An antibody Fv against the LytTR domain of VPA0021

The target was the HTH LytTR-type domain of VPA0021, an uncharacterized response regulatory protein from Vibrio parahaemolyticus serotype O3:K6. The site lay mostly on its strands and took in the adjoining loops, a surface where charged side chains are mixed with aromatic ones.

Target sequence: IKATQGDDIHLIATSDVLYFKAEEKYVSVYAQQGKGEVQEYLIRTSLKELIGQLNPEQFWQVHRSSVVQVSKISKVNKDFAGRMFVYVGETKLPVSRASQSLFKGM

Starting Fv: VH: QVQLVQSGAEVKKPGASVKVSCKASGYNFRTKAINWMRQAPGQGLEWMGWILAKKDALTYADKFQGRVTFTLDTSISTAYMELSRLRSDDTAVYYCARTSPDPYSKRLDKWGQGTLVTVSS VL: DVVMTQSPLSLPVTLGQPASISCRSSQSLEDGYGDNLLHWYLQKPGQSPQLLIYLASNRRWGVPDRFSGSGSGTDFTLKISRVEAEDVGVYYCMQSVQEPYTFGQGTKLEIK

The predicted pose of the binder on its target:
Amino acid sequence: IKATQGDDIHLIATSDVLYFKAEEKYVSVYAQQGKGEVQEYLIRTSLKELIGQLNPEQFWQVHRSSVVQVSKISKVNKDFAGRMFVYVGETKLPVSRASQSLFKGM
Amino acid sequence: QVQLVQSGAEVKKPGASVKVSCKASGYNFRTKAINWMRQAPGQGLEWMGWILAKKDALTYADKFQGRVTFTLDTSISTAYMELSRLRSDDTAVYYCARTSPDPYSKRLDKWGQGTLVTVSS
Amino acid sequence: DVVMTQSPLSLPVTLGQPASISCRSSQSLEDGYGDNLLHWYLQKPGQSPQLLIYLASNRRWGVPDRFSGSGSGTDFTLKISRVEAEDVGVYYCMQSVQEPYTFGQGTKLEIK
């Protein structure tokens, strides 16, 4: 994946990606090499276009603005109110009610 | 690499104002809040508030309401804290720190180096 | 405001020995989403604070595993299994459950 940080262009291996977060005019890519610091990169695309290029067995859209790499999820939590969250890297992300079924039978 | 670099030390007289800058690099400045803290000599840390470009939002701690102003210049990824009507007990090291990308924890995961502001007659 | 109380305020430790720091809050730090919004920072001499532990028990990347955090609700502990010279400084707990965010008074760790 070709992404930017500042003025630099970076090639990001999909295996290093923790999650994608949609913003107004771009997608933020949060990636981690090994146990290093998580880095934020930018891609000028839509989340919908990006999802179409990803393996759907490896990357799940958990929220209209968030796509996570499933193998990078360390914890899934559901509270008494039925709200669901995933933990990926050092970040807690909400799971939309429509996307909660992705985690059934797990 | 995420960095927050603050402006240099300042010496002010009582009644003056000071404006401290905090230049961010290595991340998307618009989407993470910048928090301001201070630490008087030999004392602990005190939170002053935060400012966030994405939502055009800010909060001041009640103690500083009316004397502190936070502003941003997103074109140069820089946050500013201005404190007016300075008194000797405003002498402190002032820090900026960003809120982590995690939307829930509000933890401060990167800090500037600090700016000493000395208020003396 | 949430009052954060640390003990001890001064902690002389022999190199290689364990250390334990307590942090208590005047009200629960649980966020209702399954986490405690309690974070630990270390301020080494002459430096700005740095995050060590977030959400009570998670080590920040790059933090040695001799540091561990535990606790919930109003009662939290930071432990160092074997103190090293680089661990000297002032440790602060901080709550982010409600504004204003508040810090404990600090615990000064020194090698005796």

On the target, the strands contributed K21, Y30, E40, L42, R83, F85, Y87, T91, K92 and P94, among others, while the loops supplied E23, E24, Y26, K35, G36, E37 and E90. Numbering runs sequentially along each chain and follows no antibody scheme. Fv residues are labelled heavy-chain or light-chain, and unlabelled residues belong to the target.

The structures and the changes in binding described here were all computed, and none was measured. Each mutant was compared with the parent sequence, meaning the best design at that point.

Heavy-chain Y104N/light-chain Y33F was predicted to weaken binding to the target. The heavy-chain tyrosine, in CDR-H3, had rested against F85, K92 and P94, whereas asparagine only grazed F85 and K92. In CDR-L1, the light-chain phenylalanine stayed on R83 and F85, added packing against D79 and K92, and made its backbone hydrogen bond to N77 in place of K92. Since that ring remained well engaged, the loss of nonpolar surface from CDR-H3 seemed the likelier cause, although the pair did not separate the two effects. Neither substitution was kept.

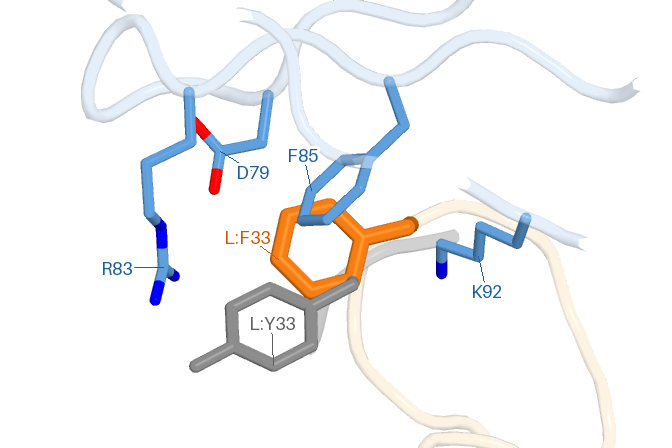
Light-chain Y33F, with the old side chain in gray, the new one in orange, and target D79, R83, F85 and K92 in blue. Only one of the repeated predictions is pictured each time, with dashes for its possible hydrogen bonds; the text counts only contacts that most of the models share.

For light-chain D31N, binding was expected to be on par with that of the parent sequence. This CDR-L1 aspartate had only brushed K92, and the asparagine found no lasting partner. Nearby, light-chain D35 lost its hydrogen bond and packing with Y87, while heavy-chain N28 gave up its hydrogen bond to Y26 and gained contact with L42. The charge at light-chain position 31 apparently counted for little, and the parent sequence stayed as it was.

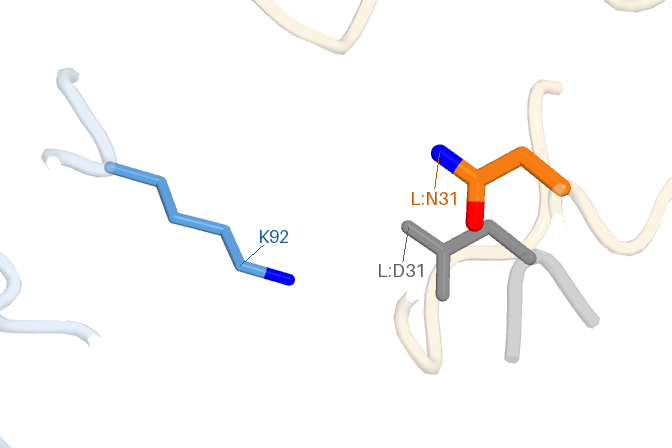
Light-chain D31N, shown with target K92.

With heavy-chain T31Y/light-chain Y33M, the modelled Fv appeared to bind about as tightly as before. The CDR-H1 threonine had made only glancing contact, but tyrosine lay against E23 and E24 and hydrogen-bonded to the side chain and backbone of E24. The polar network around it shifted, so that heavy-chain K32 replaced heavy-chain K54 as the partner of E23, heavy-chain R98 paired with E40, and heavy-chain N28 exchanged its bonds to Y26 and E40 for a bond to E23. The light-chain methionine preserved the old tyrosine's packing on R83 and F85 and its backbone bond to K92. Gains and losses may have cancelled, and the pair was not taken forward.

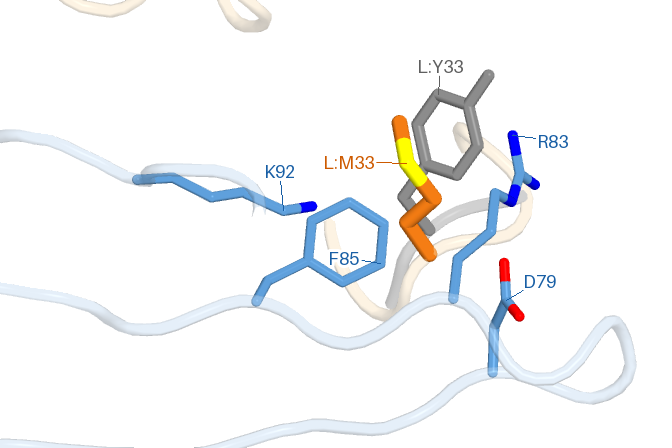
Light-chain Y33M among target D79, R83, F85 and K92.

The computed verdict on heavy-chain T99N/light-chain R60H was that it was beneficial. In CDR-L2, the light-chain arginine had scarcely engaged E37 or E90, whereas histidine hydrogen-bonded to E90. Heavy-chain R107 also gained a salt bridge to that glutamate, and heavy-chain T31 settled against E23. Heavy-chain position 99, in CDR-H3, had no persistent target contact with either side chain. A compact hydrogen-bond donor may suit the space beside E90 better than a long, flexible one, but an indirect effect of the asparagine could not be excluded. Both substitutions entered the parent sequence.

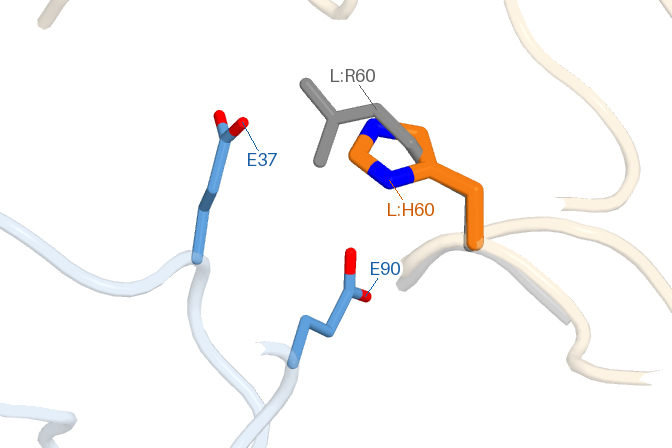
Light-chain R60H, shown with target E37 and E90.

Heavy-chain Y27H weakened predicted binding severely. The CDR-H1 tyrosine had only skimmed E40, yet with histidine there the Fv could not be placed reliably on the target. Its direct contacts did not explain so large an effect. An aromatic residue at this position often supports the fold of CDR-H1, so a smaller, more polar ring may have unsettled the loop. The tyrosine was retained.

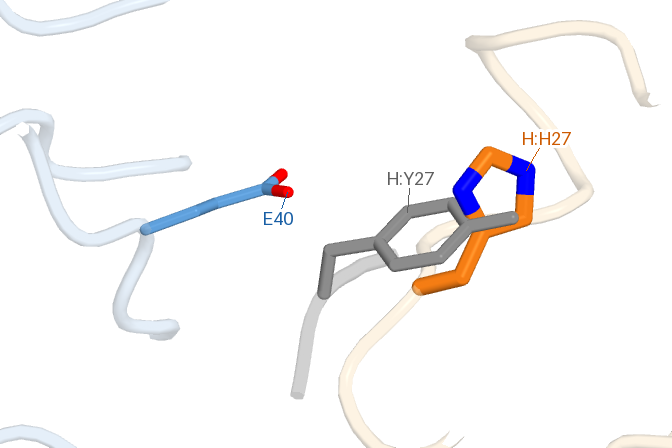
Heavy-chain Y27H, shown with target E40.

For heavy-chain K32R, the expectation was much weaker binding than with the parent sequence. The CDR-H1 lysine had combined a hydrogen bond to Y30 with a salt bridge to E40, and arginine kept only the salt bridge. Farther away, heavy-chain D102 lost its bond to the K92 backbone, heavy-chain K110 lost its salt bridge to E37, and heavy-chain T31 came away from E23. Positive charge alone was evidently insufficient. The broad guanidinium group probably could not sit where the small ammonium group had, displacing other parts of the interface. The lysine stayed.

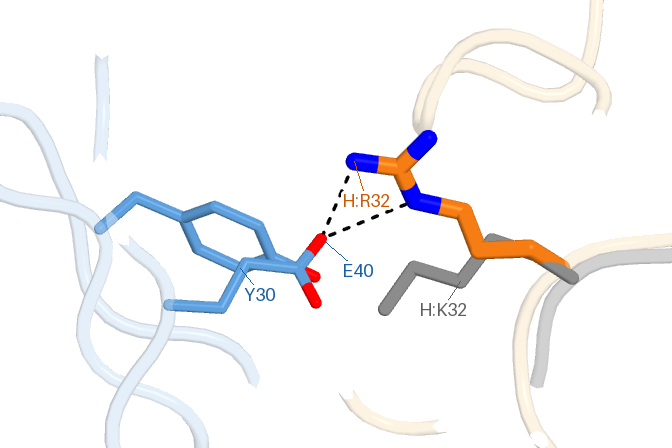
Heavy-chain K32R, shown with target Y30 and E40.

With heavy-chain P103E/L108F, the Fv appeared in the prediction to bind more tightly. Both positions lie in CDR-H3. The proline had lightly touched T91 and K92, while the glutamate formed a salt bridge with K21. Neither leucine nor phenylalanine at heavy-chain position 108 made steady contact with the target. The gain came even though heavy-chain Y104 lost its packing on K92 and heavy-chain R107 its salt bridge to E90. The new charge pair was the most visible explanation, but removing a proline or enlarging a supporting residue could also have reshaped the loop. Both substitutions were carried forward.

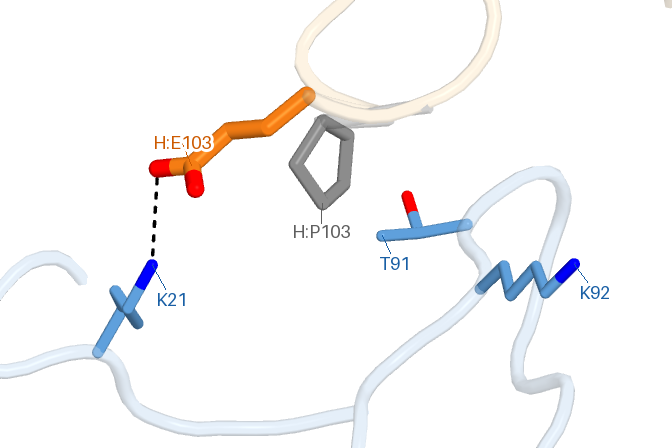
Heavy-chain P103E, shown with target K21, T91 and K92.

Light-chain G32K came out as slightly beneficial to predicted binding. The CDR-L1 glycine had made a backbone hydrogen bond to R83, which the lysine merely grazed. Light-chain D31 lost a salt bridge it had by then formed with K92, and light-chain D35 no longer lay against Y87, while heavy-chain Y104 regained its packing on K92. The lysine's own contacts offered no reason for the small gain, which may have come from the rearrangement around K92. It joined the parent sequence.

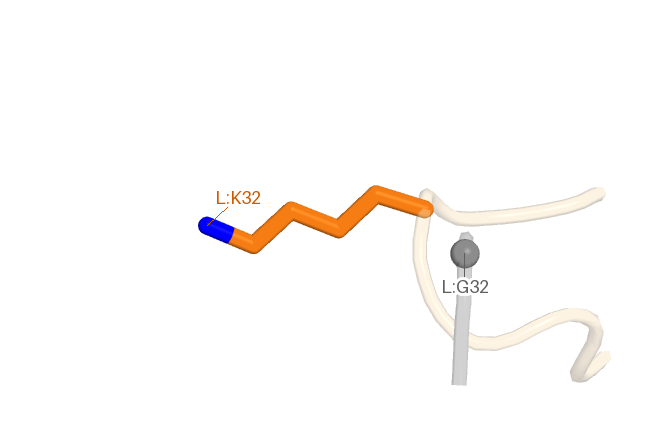
Light-chain G32K, with no target residue near enough to be drawn.

Light-chain D35Y/Y54R was predicted to weaken binding drastically. The CDR-L1 aspartate had formed a salt bridge with K92, and the framework tyrosine had lain against E90. The mutant gave no trustworthy arrangement of the complex, so its contacts could not be read. It replaced a small acid with a bulky ring and a flat packing surface with a flexible cation, and either change or both could have been responsible. The pair was dropped.

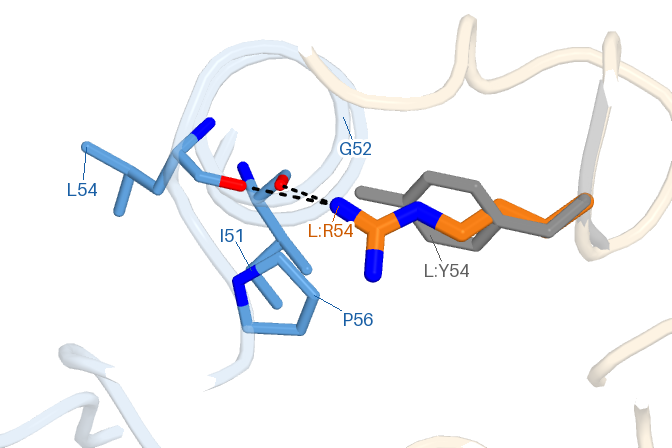
Light-chain Y54R, with the previous Fv superposed on the mutant's pose and target I51, G52, L54 and P56 drawn.

Binding of the heavy-chain Y104S/K110N mutant was expected to fall far below that of the parent sequence. Where the CDR-H3 tyrosine had covered F85, K92 and P94, serine only just reached K92. Later in the same loop, asparagine turned the lysine's salt bridge with E37 into a marginal contact. Heavy-chain E103 also parted from K21, and light-chain W61 lost its hydrogen bonds to the backbone of K35 and G36. As with heavy-chain Y104N, the result suggested that a small polar residue cannot replace the ring, though neither mutant tested that position alone. The parent sequence was unchanged.

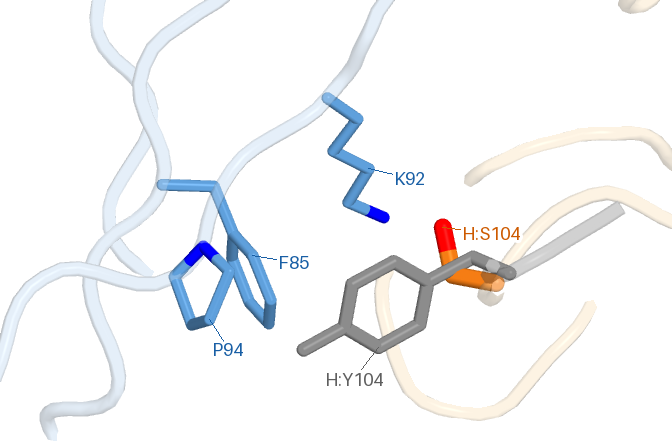
Heavy-chain Y104S, shown with target F85, K92 and P94.

With heavy-chain N28V/D102K, the modelled Fv appeared to bind far less tightly. The CDR-H1 asparagine had hydrogen-bonded to Y26, nestled against Y26 and L42, and bonded through its backbone to E40. The CDR-H3 aspartate had sat against T91 and hydrogen-bonded to the K92 backbone. No dependable binding mode emerged for the mutant. Valine has no side-chain hydrogen-bonding group, and lysine reverses the aspartate's charge and cannot act as an acceptor, so either could plausibly have done the damage. Neither was kept.

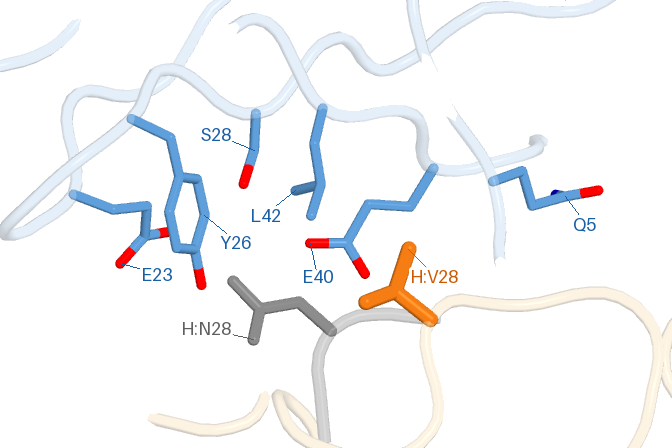
Heavy-chain N28V, shown with target Q5, E23, Y26, S28, E40 and L42.

The computed verdict on light-chain D35N was that it was detrimental. The aspartate's salt bridge to K92 became a hydrogen bond from the neutral amide, with no contacts changed elsewhere. Because the two side chains are nearly the same size and shape, this was fairly clean evidence that the negative charge itself mattered opposite K92. The aspartate was retained.

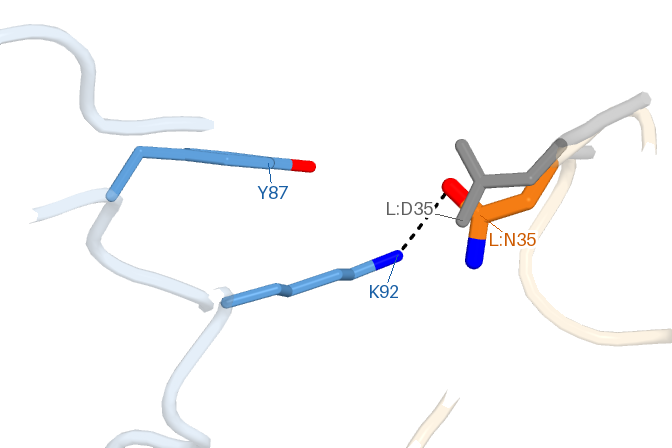
Light-chain D35N, shown with target Y87 and K92.

Light-chain E99A left predicted binding essentially as it was. Neither the glutamate nor the alanine at this CDR-L3 position held a steady contact with the target. Removing an acid presumably cost little here because it had no partner across the interface. The substitution was not adopted.

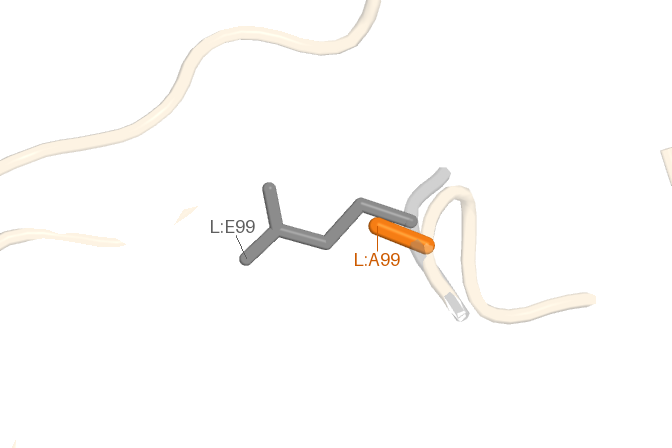
Light-chain E99A, with no target residue close enough to appear.

For light-chain Y54N, binding was expected to be weaker than that of the parent sequence. The framework tyrosine's packing against E90 gave way to a hydrogen bond from asparagine. Light-chain W61 lost its bonds to the K35 and G36 backbone and heavy-chain T31 left E23, although the heavy-chain N terminus picked up contacts with E37. The new hydrogen bond apparently did not make up for the ring, which may also have helped seat CDR-L2 against the target. The tyrosine stayed.

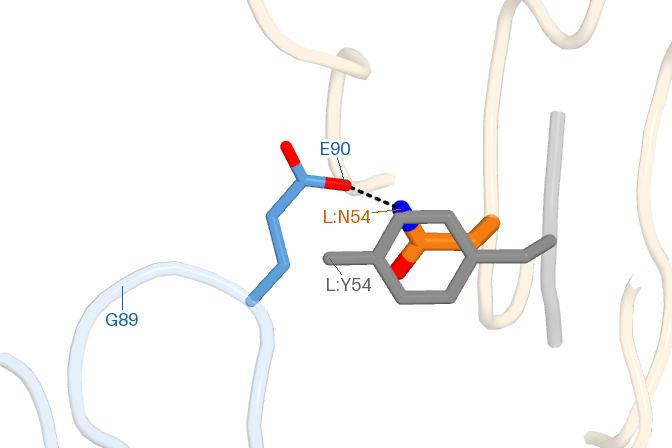
Light-chain Y54N, shown with target G89 and E90.

The best design in the series carried heavy-chain T99N/P103E/L108F and light-chain G32K/R60H. Its predicted binding ranked far above that of the starting Fv, and its interface was modelled with confidence.

Best-ranked Fv: VH: QVQLVQSGAEVKKPGASVKVSCKASGYNFRTKAINWMRQAPGQGLEWMGWILAKKDALTYADKFQGRVTFTLDTSISTAYMELSRLRSDDTAVYYCARNSPDEYSKRFDKWGQGTLVTVSS VL: DVVMTQSPLSLPVTLGQPASISCRSSQSLEDKYGDNLLHWYLQKPGQSPQLLIYLASNRHWGVPDRFSGSGSGTDFTLKISRVEAEDVGVYYCMQSVQEPYTFGQGTKLEIK

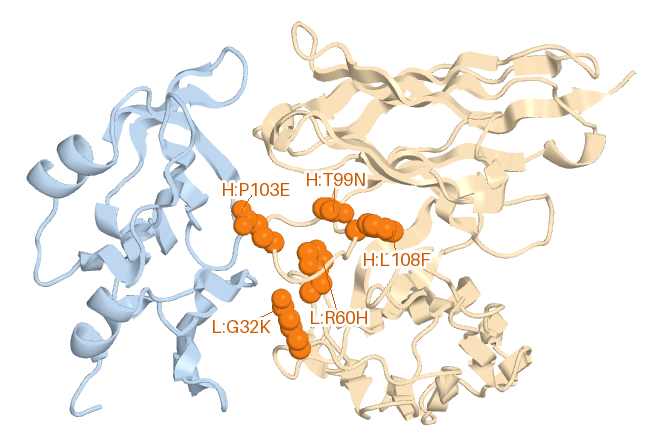
The whole final complex, with the target in pale blue, the Fv in pale orange, and the side chains that differ from the start as orange spheres.

Taken together, the predictions favored a binder that met this target's scattered charges with partners of suitable size. That meant lysine at heavy-chain 32 for Y30 and E40, and aspartate at light-chain 35 for K92, each supported by a single substitution. Paired substitutions pointed, less certainly, to glutamate at heavy-chain 103 for K21, lysine at heavy-chain 110 for E37, and histidine at light-chain 60 for E90. The same caution applied to the short hydrogen-bonding side chains of heavy-chain N28 and heavy-chain D102, facing Y26 and the K92 backbone.

The predictions also favored tyrosine at heavy-chain 104 over F85, K92 and P94, at light-chain 54 against E90, and at heavy-chain 27, perhaps as a support for its loop. Light-chain 33 seemed able to cover R83 and F85 with either a ring or a methionine, and light-chain 31 and 99 tolerated losing their charge. The changes to avoid were shrinking the favored tyrosines, neutralizing or reversing a charge that had a firm partner, and assuming that arginine could stand in for the lysine between Y30 and E40.